Side-chain edits in a minibinder against a Rhodosalinus Lrp/AsnC family regulator

The surface covered by the binder lay toward the C-terminus of the target, an Lrp/AsnC family transcriptional regulator from Rhodosalinus. It comprised a helix with aromatic and charged side chains, a connecting loop, and a long stretch of strand running into the tail of the chain.

Target sequence, possibly one domain of the protein: MLDDLDRRLLRQLQADPGQSLAALAERAATAPSVASRRLARLRAAGVLRGTRAVIDWRALGWSVEVSLRFTLDKTQPNAFDEFIAAARAVPEVLEIQTFLGSVDARLAVIARDMGHYQRIYRERILTLPHIADIEALMHVARIKDAEALPL

Starting 64-residue minibinder: MNDDDDDEYLILLRTVFNREQVRALKAVHRIAEETGSEEDYEAYVGLFDFLYPSNMQIIVVPVN

All structures and binding effects were computed, not measured, and may be mistaken. A script chose the edits and applied each set to the running best, initially the starting design, which had no reliably modelled position on the target.

V16L/F17N/Y52I scored below the starting design. The edits removed aromatic rings from the binder's first strand and second helix and lengthened a strand valine. Neither design was placed with confidence, so no contact could explain the result.

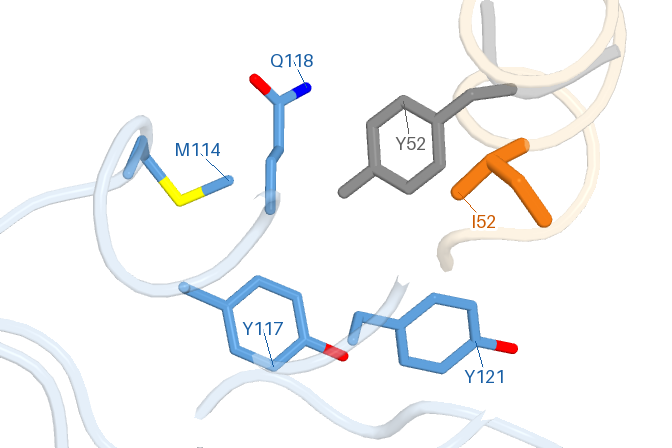
Y52I is shown with target Met114, Tyr117, Gln118 and Tyr121, with the old side chain gray, the new one orange and target residues blue. Only one of the repeated predictions is pictured each time, with dashes for its possible hydrogen bonds; the text counts only contacts that most of the models share.

L12V/F17Y/V22A underperformed the starting design in silico. Two aliphatic side chains shrank, in the binder's first strand and first helix, and Phe17 acquired a hydroxyl. The binding mode remained uncertain.

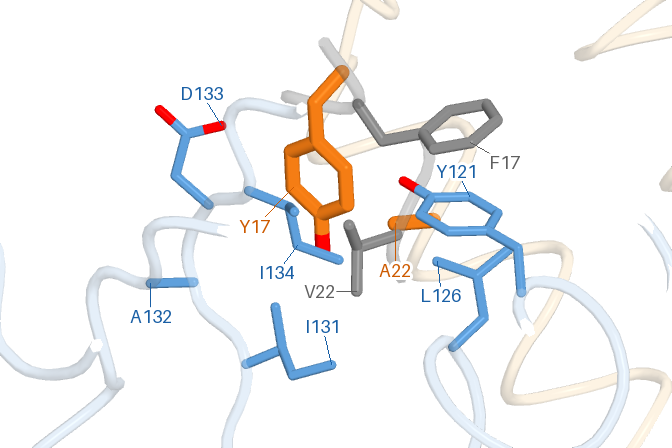
F17Y and V22A are shown with target Tyr121, Leu126 and Ile131 through Ile134.

L10Y/L13A/F48M was computed to be unfavorable. One leucine of the binder's first strand became aromatic, another was cut to a methyl group, and a second-helix ring became a flexible chain. No dependable complex emerged.

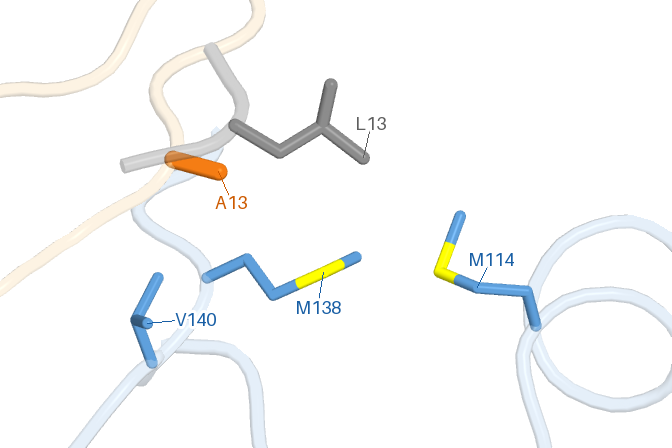
L13A is shown with target Met114, Met138 and Val140.

With N2E/L12Q/V16I, predicted affinity fell. The variant added an acid to the binder's N-terminal loop, and an amide and a larger branched residue to its first strand. Its placement was too doubtful to assign contacts.

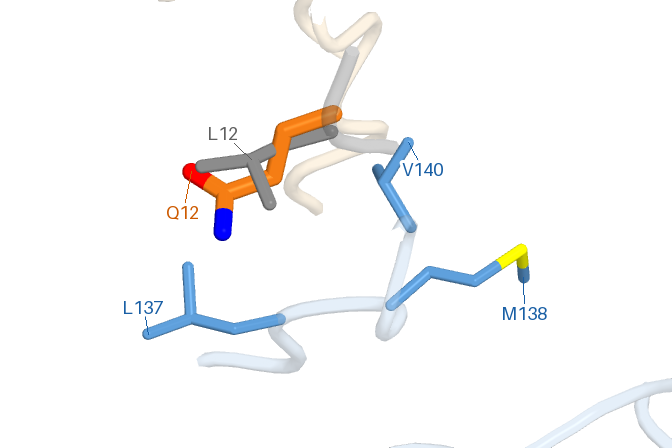
L12Q is shown with target Leu137, Met138 and Val140.

I11H/L12M/V16I scored below the starting design. All three edits lay in the binder's first strand, where histidine brought a polar ring and the other two kept hydrophobic character. Again there was no trustworthy interface to interpret.

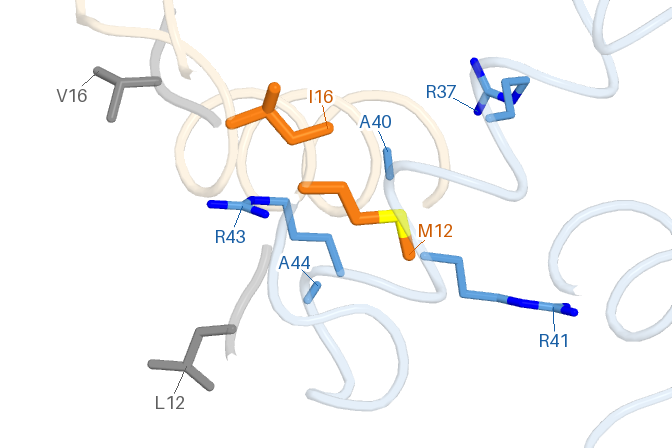
L12M and V16I are shown with target Arg37, Arg41 and Arg43, with the old binder superposed on the new pose.

F17W/F48H underperformed in silico. It enlarged one binder ring and made another smaller and more polar, without settling how the two chains met.

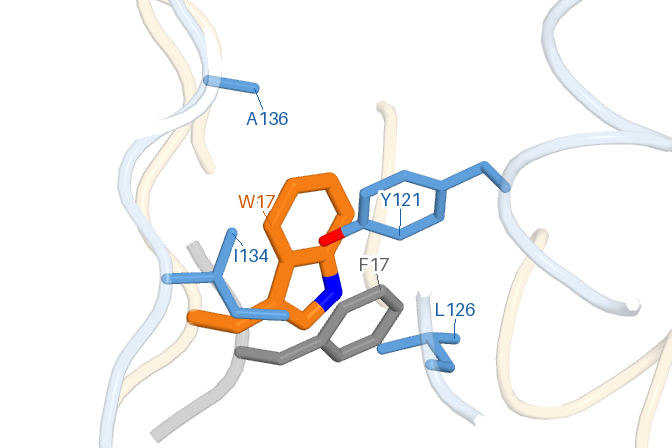
F17W is shown with target Tyr121, Leu126, Ile134 and Ala136.

For L12E/F17M/R19I, predicted affinity fell relative to the start. The binder's first strand gained an acid and lost a ring, and its first helix lost a positive charge. The model was too uncertain to show which mattered.

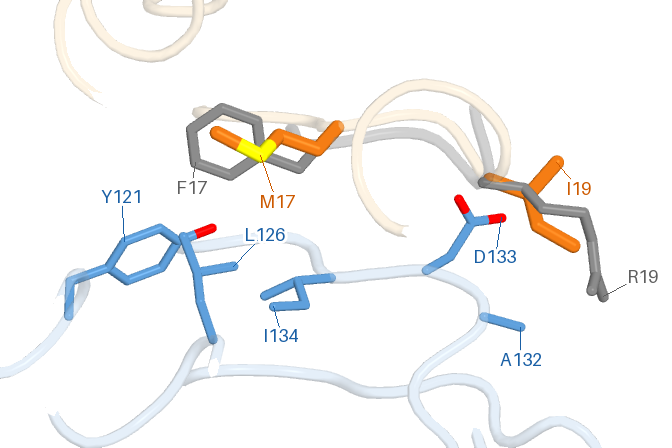
F17M and R19I are shown with target Tyr121, Leu126 and Ala132 through Ile134.

D7R/L10D/L12Y scored far above the starting design and became the running best. A well-defined complex now appeared, with the binder's first strand paired along the target's strand. Binder Asp10, formerly a leucine incapable of side-chain hydrogen bonding, lay against target His139, hydrogen-bonded to it and formed a salt bridge with target Arg142. Binder Tyr12 spread its ring over target Leu137, Met138 and His139, while Arg7, in the preceding binder loop, made a backbone hydrogen bond with target Asp145. An acid facing a basic patch, next to a broad packing surface, plausibly fixed the alignment of the strands, although no edit was tested alone.

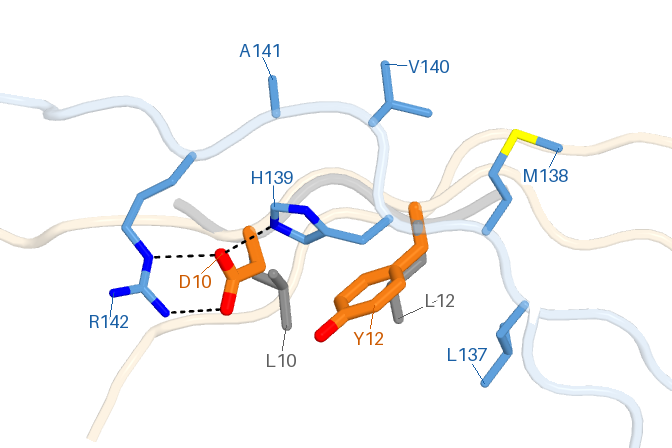
L12Y and L10D are shown with target Leu137 through Arg142, with the old binder superposed on the new pose.

D4T/F17L scored about level with the running best and was not kept. Binder Asp4 had only grazed target Asp145, and threonine made no lasting contact. Like phenylalanine, binder Leu17 rested against target Tyr121 and kept the backbone hydrogen bond to target Ile134, suggesting that a ring was not essential there. Nearby, binder Val22 shifted from target Ala132 to Ile134.

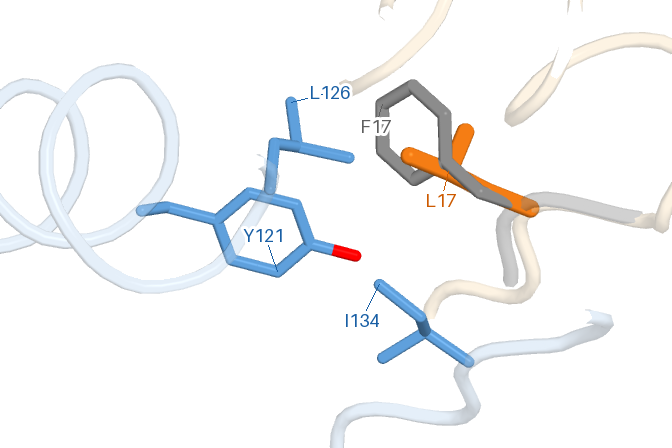
F17L is shown with target Tyr121, Leu126 and Ile134.

V28A/Y52F outperformed the running best in silico, and both edits were carried forward. In the binder's second helix, Tyr52 had touched only target Gln118, whereas Phe52 also reached target Tyr117 and Tyr121. Binder Phe48 gained contact with target Gln118 as well. Losing a hydroxyl, which is costly to bury without a partner, may have let the ring settle against the target's tyrosines. Binder position 28, in the first helix, had no steady target contact before or after, but an effect through the fold could not be excluded.

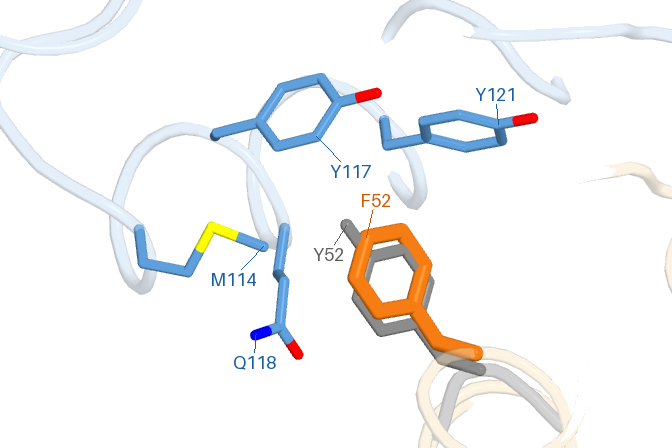
Y52F is shown with target Met114, Tyr117, Gln118 and Tyr121.

With F17Y/V22L, predicted affinity fell sharply. Binder Tyr17 retained the packing with target Tyr121 and the backbone bond to target Ile134. Binder Val22 had lain against target Ile131 and Ala132, but the longer leucine met Asp133 and Ile134 instead. New salt bridges, from binder Glu8 to target Arg142 and binder Arg19 to target Asp133, did not rescue the variant. A poorly accommodated hydroxyl or a displaced first helix could have been responsible.

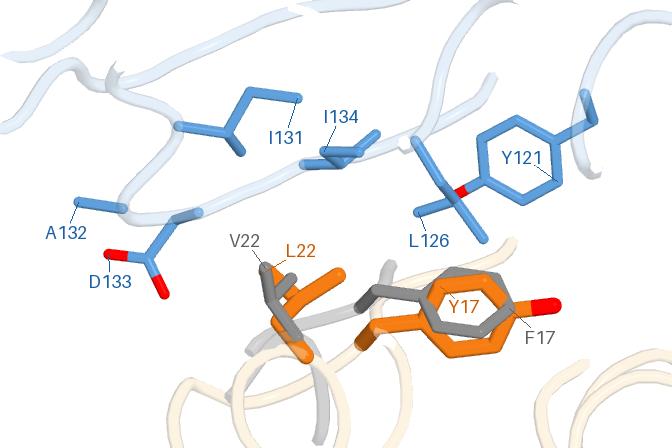
V22L and F17Y are shown with target Tyr121, Leu126 and Ile131 through Ile134.

F17W/L25Y/Y44S left predicted affinity essentially unchanged, and the running best stood. Binder Trp17 kept the phenylalanine's contacts and added target Leu126. Binder Tyr44 had leaned on target Arg122 and hydrogen-bonded to its backbone, and serine did neither. From the binder's first helix, however, Tyr25 took up both interactions while preserving the leucine's contact with target Leu126. One tyrosine appeared to substitute for the other, which may explain the even result.

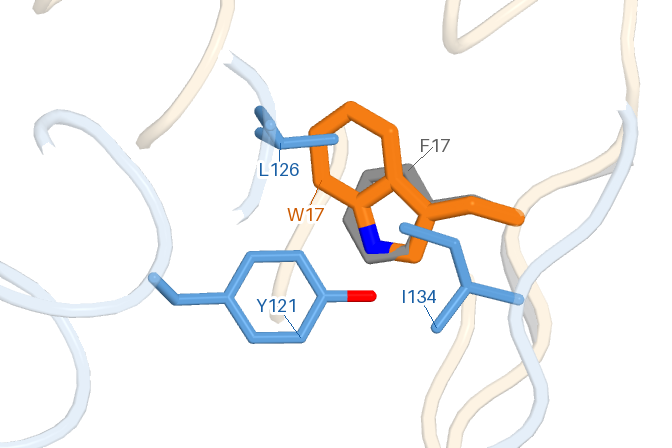
F17W is shown with target Tyr121, Leu126 and Ile134.

N18D/S54R/M56S was computed to be favorable and became the running best. Binder loop residue 18 only brushed target Ala132 and Asp133, whether as amide or acid. Binder position 54, in the second helix, made no steady contact either way, and Ser56, in the second strand, gave up a marginal contact with target Met114. Elsewhere, binder Val22 gained packing with target Ile134, while binder Arg7 and Leu13 lost packing with target Asp145 and Val140, respectively. These contacts did not explain the gain, which may have arisen within the binder's own fold.

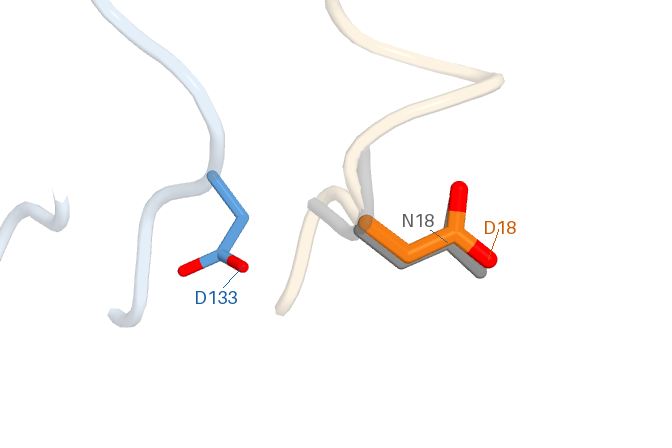
N18D is shown with target Asp133.

T15P/F52M/V60A scored far below the running best, and the binder could no longer be placed reliably. Binder Thr15 had shared a backbone hydrogen bond with target Ala136. Proline lacks an amide hydrogen and fits poorly within a paired strand, so it may have broken the pairing. Methionine also replaced the ring that had met target Tyr117, Gln118 and Tyr121, while binder Val60 had made no steady target contact. The effects could not be separated.

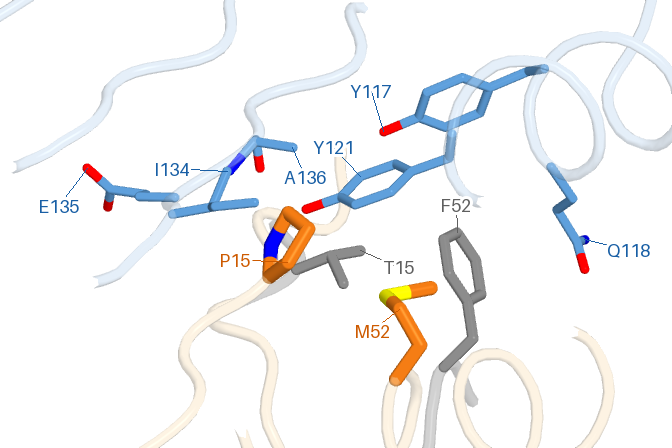
T15P and F52M are shown with target Tyr117, Gln118, Tyr121 and Ala136, with the variant superposed on the earlier pose.

Y12L/V16M greatly underperformed the running best in silico and lost the defined binding mode. Binder Tyr12 had covered target Leu137, Met138 and His139, and binder Val16 had touched target Glu135. Restoring leucine removed a flat packing surface, and methionine replaced a β-branched residue well suited to strands. The result was consistent with an important role for the tyrosine, without isolating it.

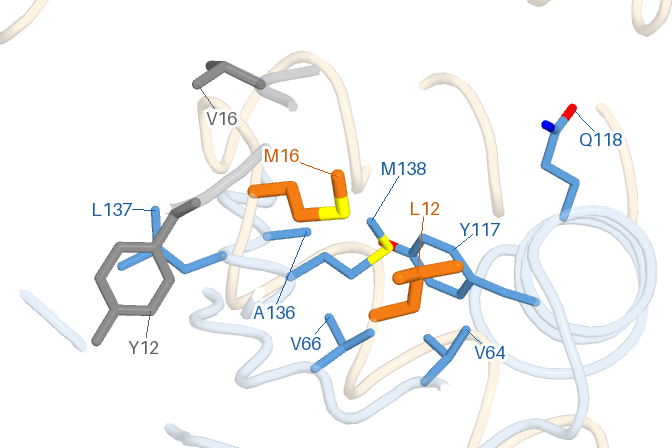
Y12L and V16M are shown with target Val64, Val66 and Ala136 through Met138, with the variant superposed on the earlier pose.

T15G/D18Q/L25F was computed to be strongly unfavorable. Contacts at the edited sites did not show why: binder Gly15 kept the backbone bond to target Ala136, binder Gln18 remained peripheral, and binder Phe25 still met target Leu126. Packing was lost elsewhere, between binder Leu13 and target Met138 and between binder Lys26 and target Ile131. Glycine may have loosened the strand, or the bulkier phenylalanine may have shifted the first helix.

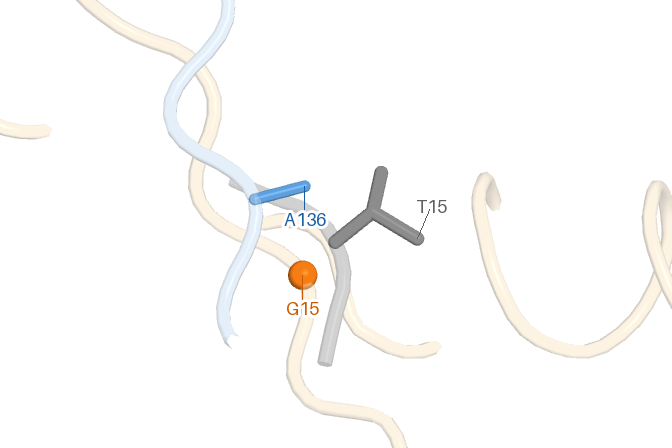
T15G is shown with target Ala136.

With Y12F/F52D, predicted affinity fell steeply, and the complex became uncertain. Binder position 12, formerly against target Leu137 through His139, lost only its hydroxyl. Binder position 52 exchanged a ring for a short, charged side chain poorly suited to burial against target Tyr117 and Tyr121. The aspartate seemed the likelier cause, although a role for the hydroxyl remained possible.

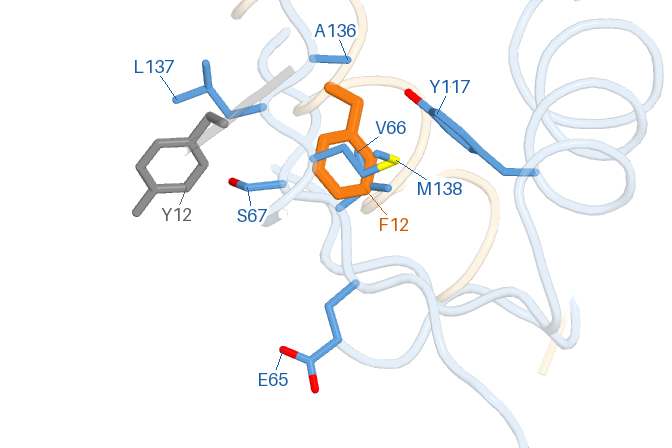
Y12F is shown with target Glu65 through Ser67 and Ala136 through Met138, with the variant superposed on the earlier pose.

Y9F/F52W scored far below the running best and yielded no dependable placement. Binder Tyr9 had made a backbone hydrogen bond with target Ile143 and rested on target Ala146, both of which phenylalanine could in principle preserve. Tryptophan may have been too large for the site that binder Phe52 occupied beside target Tyr117, Gln118 and Tyr121, but neither edit was tested alone.

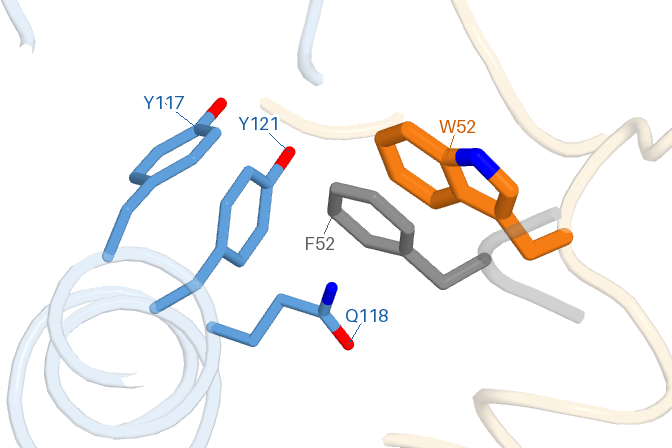
F52W is shown with target Tyr117, Gln118 and Tyr121, with the variant superposed on the earlier pose.

The overall best design carried D7R/L10D/L12Y/N18D/V28A/Y52F/S54R/M56S. It scored far above the start and had a confidently predicted interface.

Final sequence: MNDDDDREYDIYLRTVFDREQVRALKAAHRIAEETGSEEDYEAYVGLFDFLFPRNSQIIVVPVN

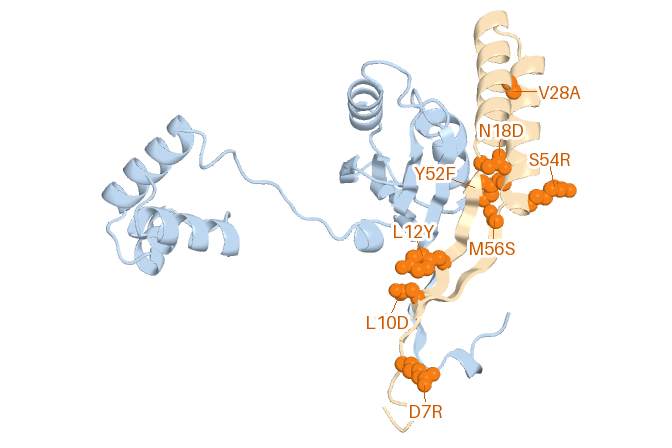
The whole final complex is shown with the target pale blue, the binder pale orange and the side chains that differ from the start as orange spheres.

Overall, the predictions favored a binder strand paired with the target's backbone from Ile134 to Asp145, through binder residues 7, 9, 11, 13, 15 and 17. Along it, they favored an acid at binder position 10 facing target His139 and Arg142, and a tyrosine at binder position 12 over target Leu137 through His139. Binder Ile11 and Leu13 supplied hydrophobic packing, while binder Asp6 and Arg14 formed salt bridges with target Lys144 and Glu135, respectively. Binder position 17 suited a hydrophobic residue against target Tyr121, with leucine and tryptophan tolerated in place of phenylalanine in the combinations tried.

Against the target's helix and loop, the favored binder had phenylalanines at positions 48 and 52, a compact valine at 22, and a tyrosine, at 44 or possibly 25, reaching the backbone of target Arg122. With the caveat that each change came alongside others, the predictions argued against proline or glycine at binder position 15, replacement of Tyr12, tyrosine at 17 together with leucine at 22, and a flexible, charged or larger side chain in place of Phe52.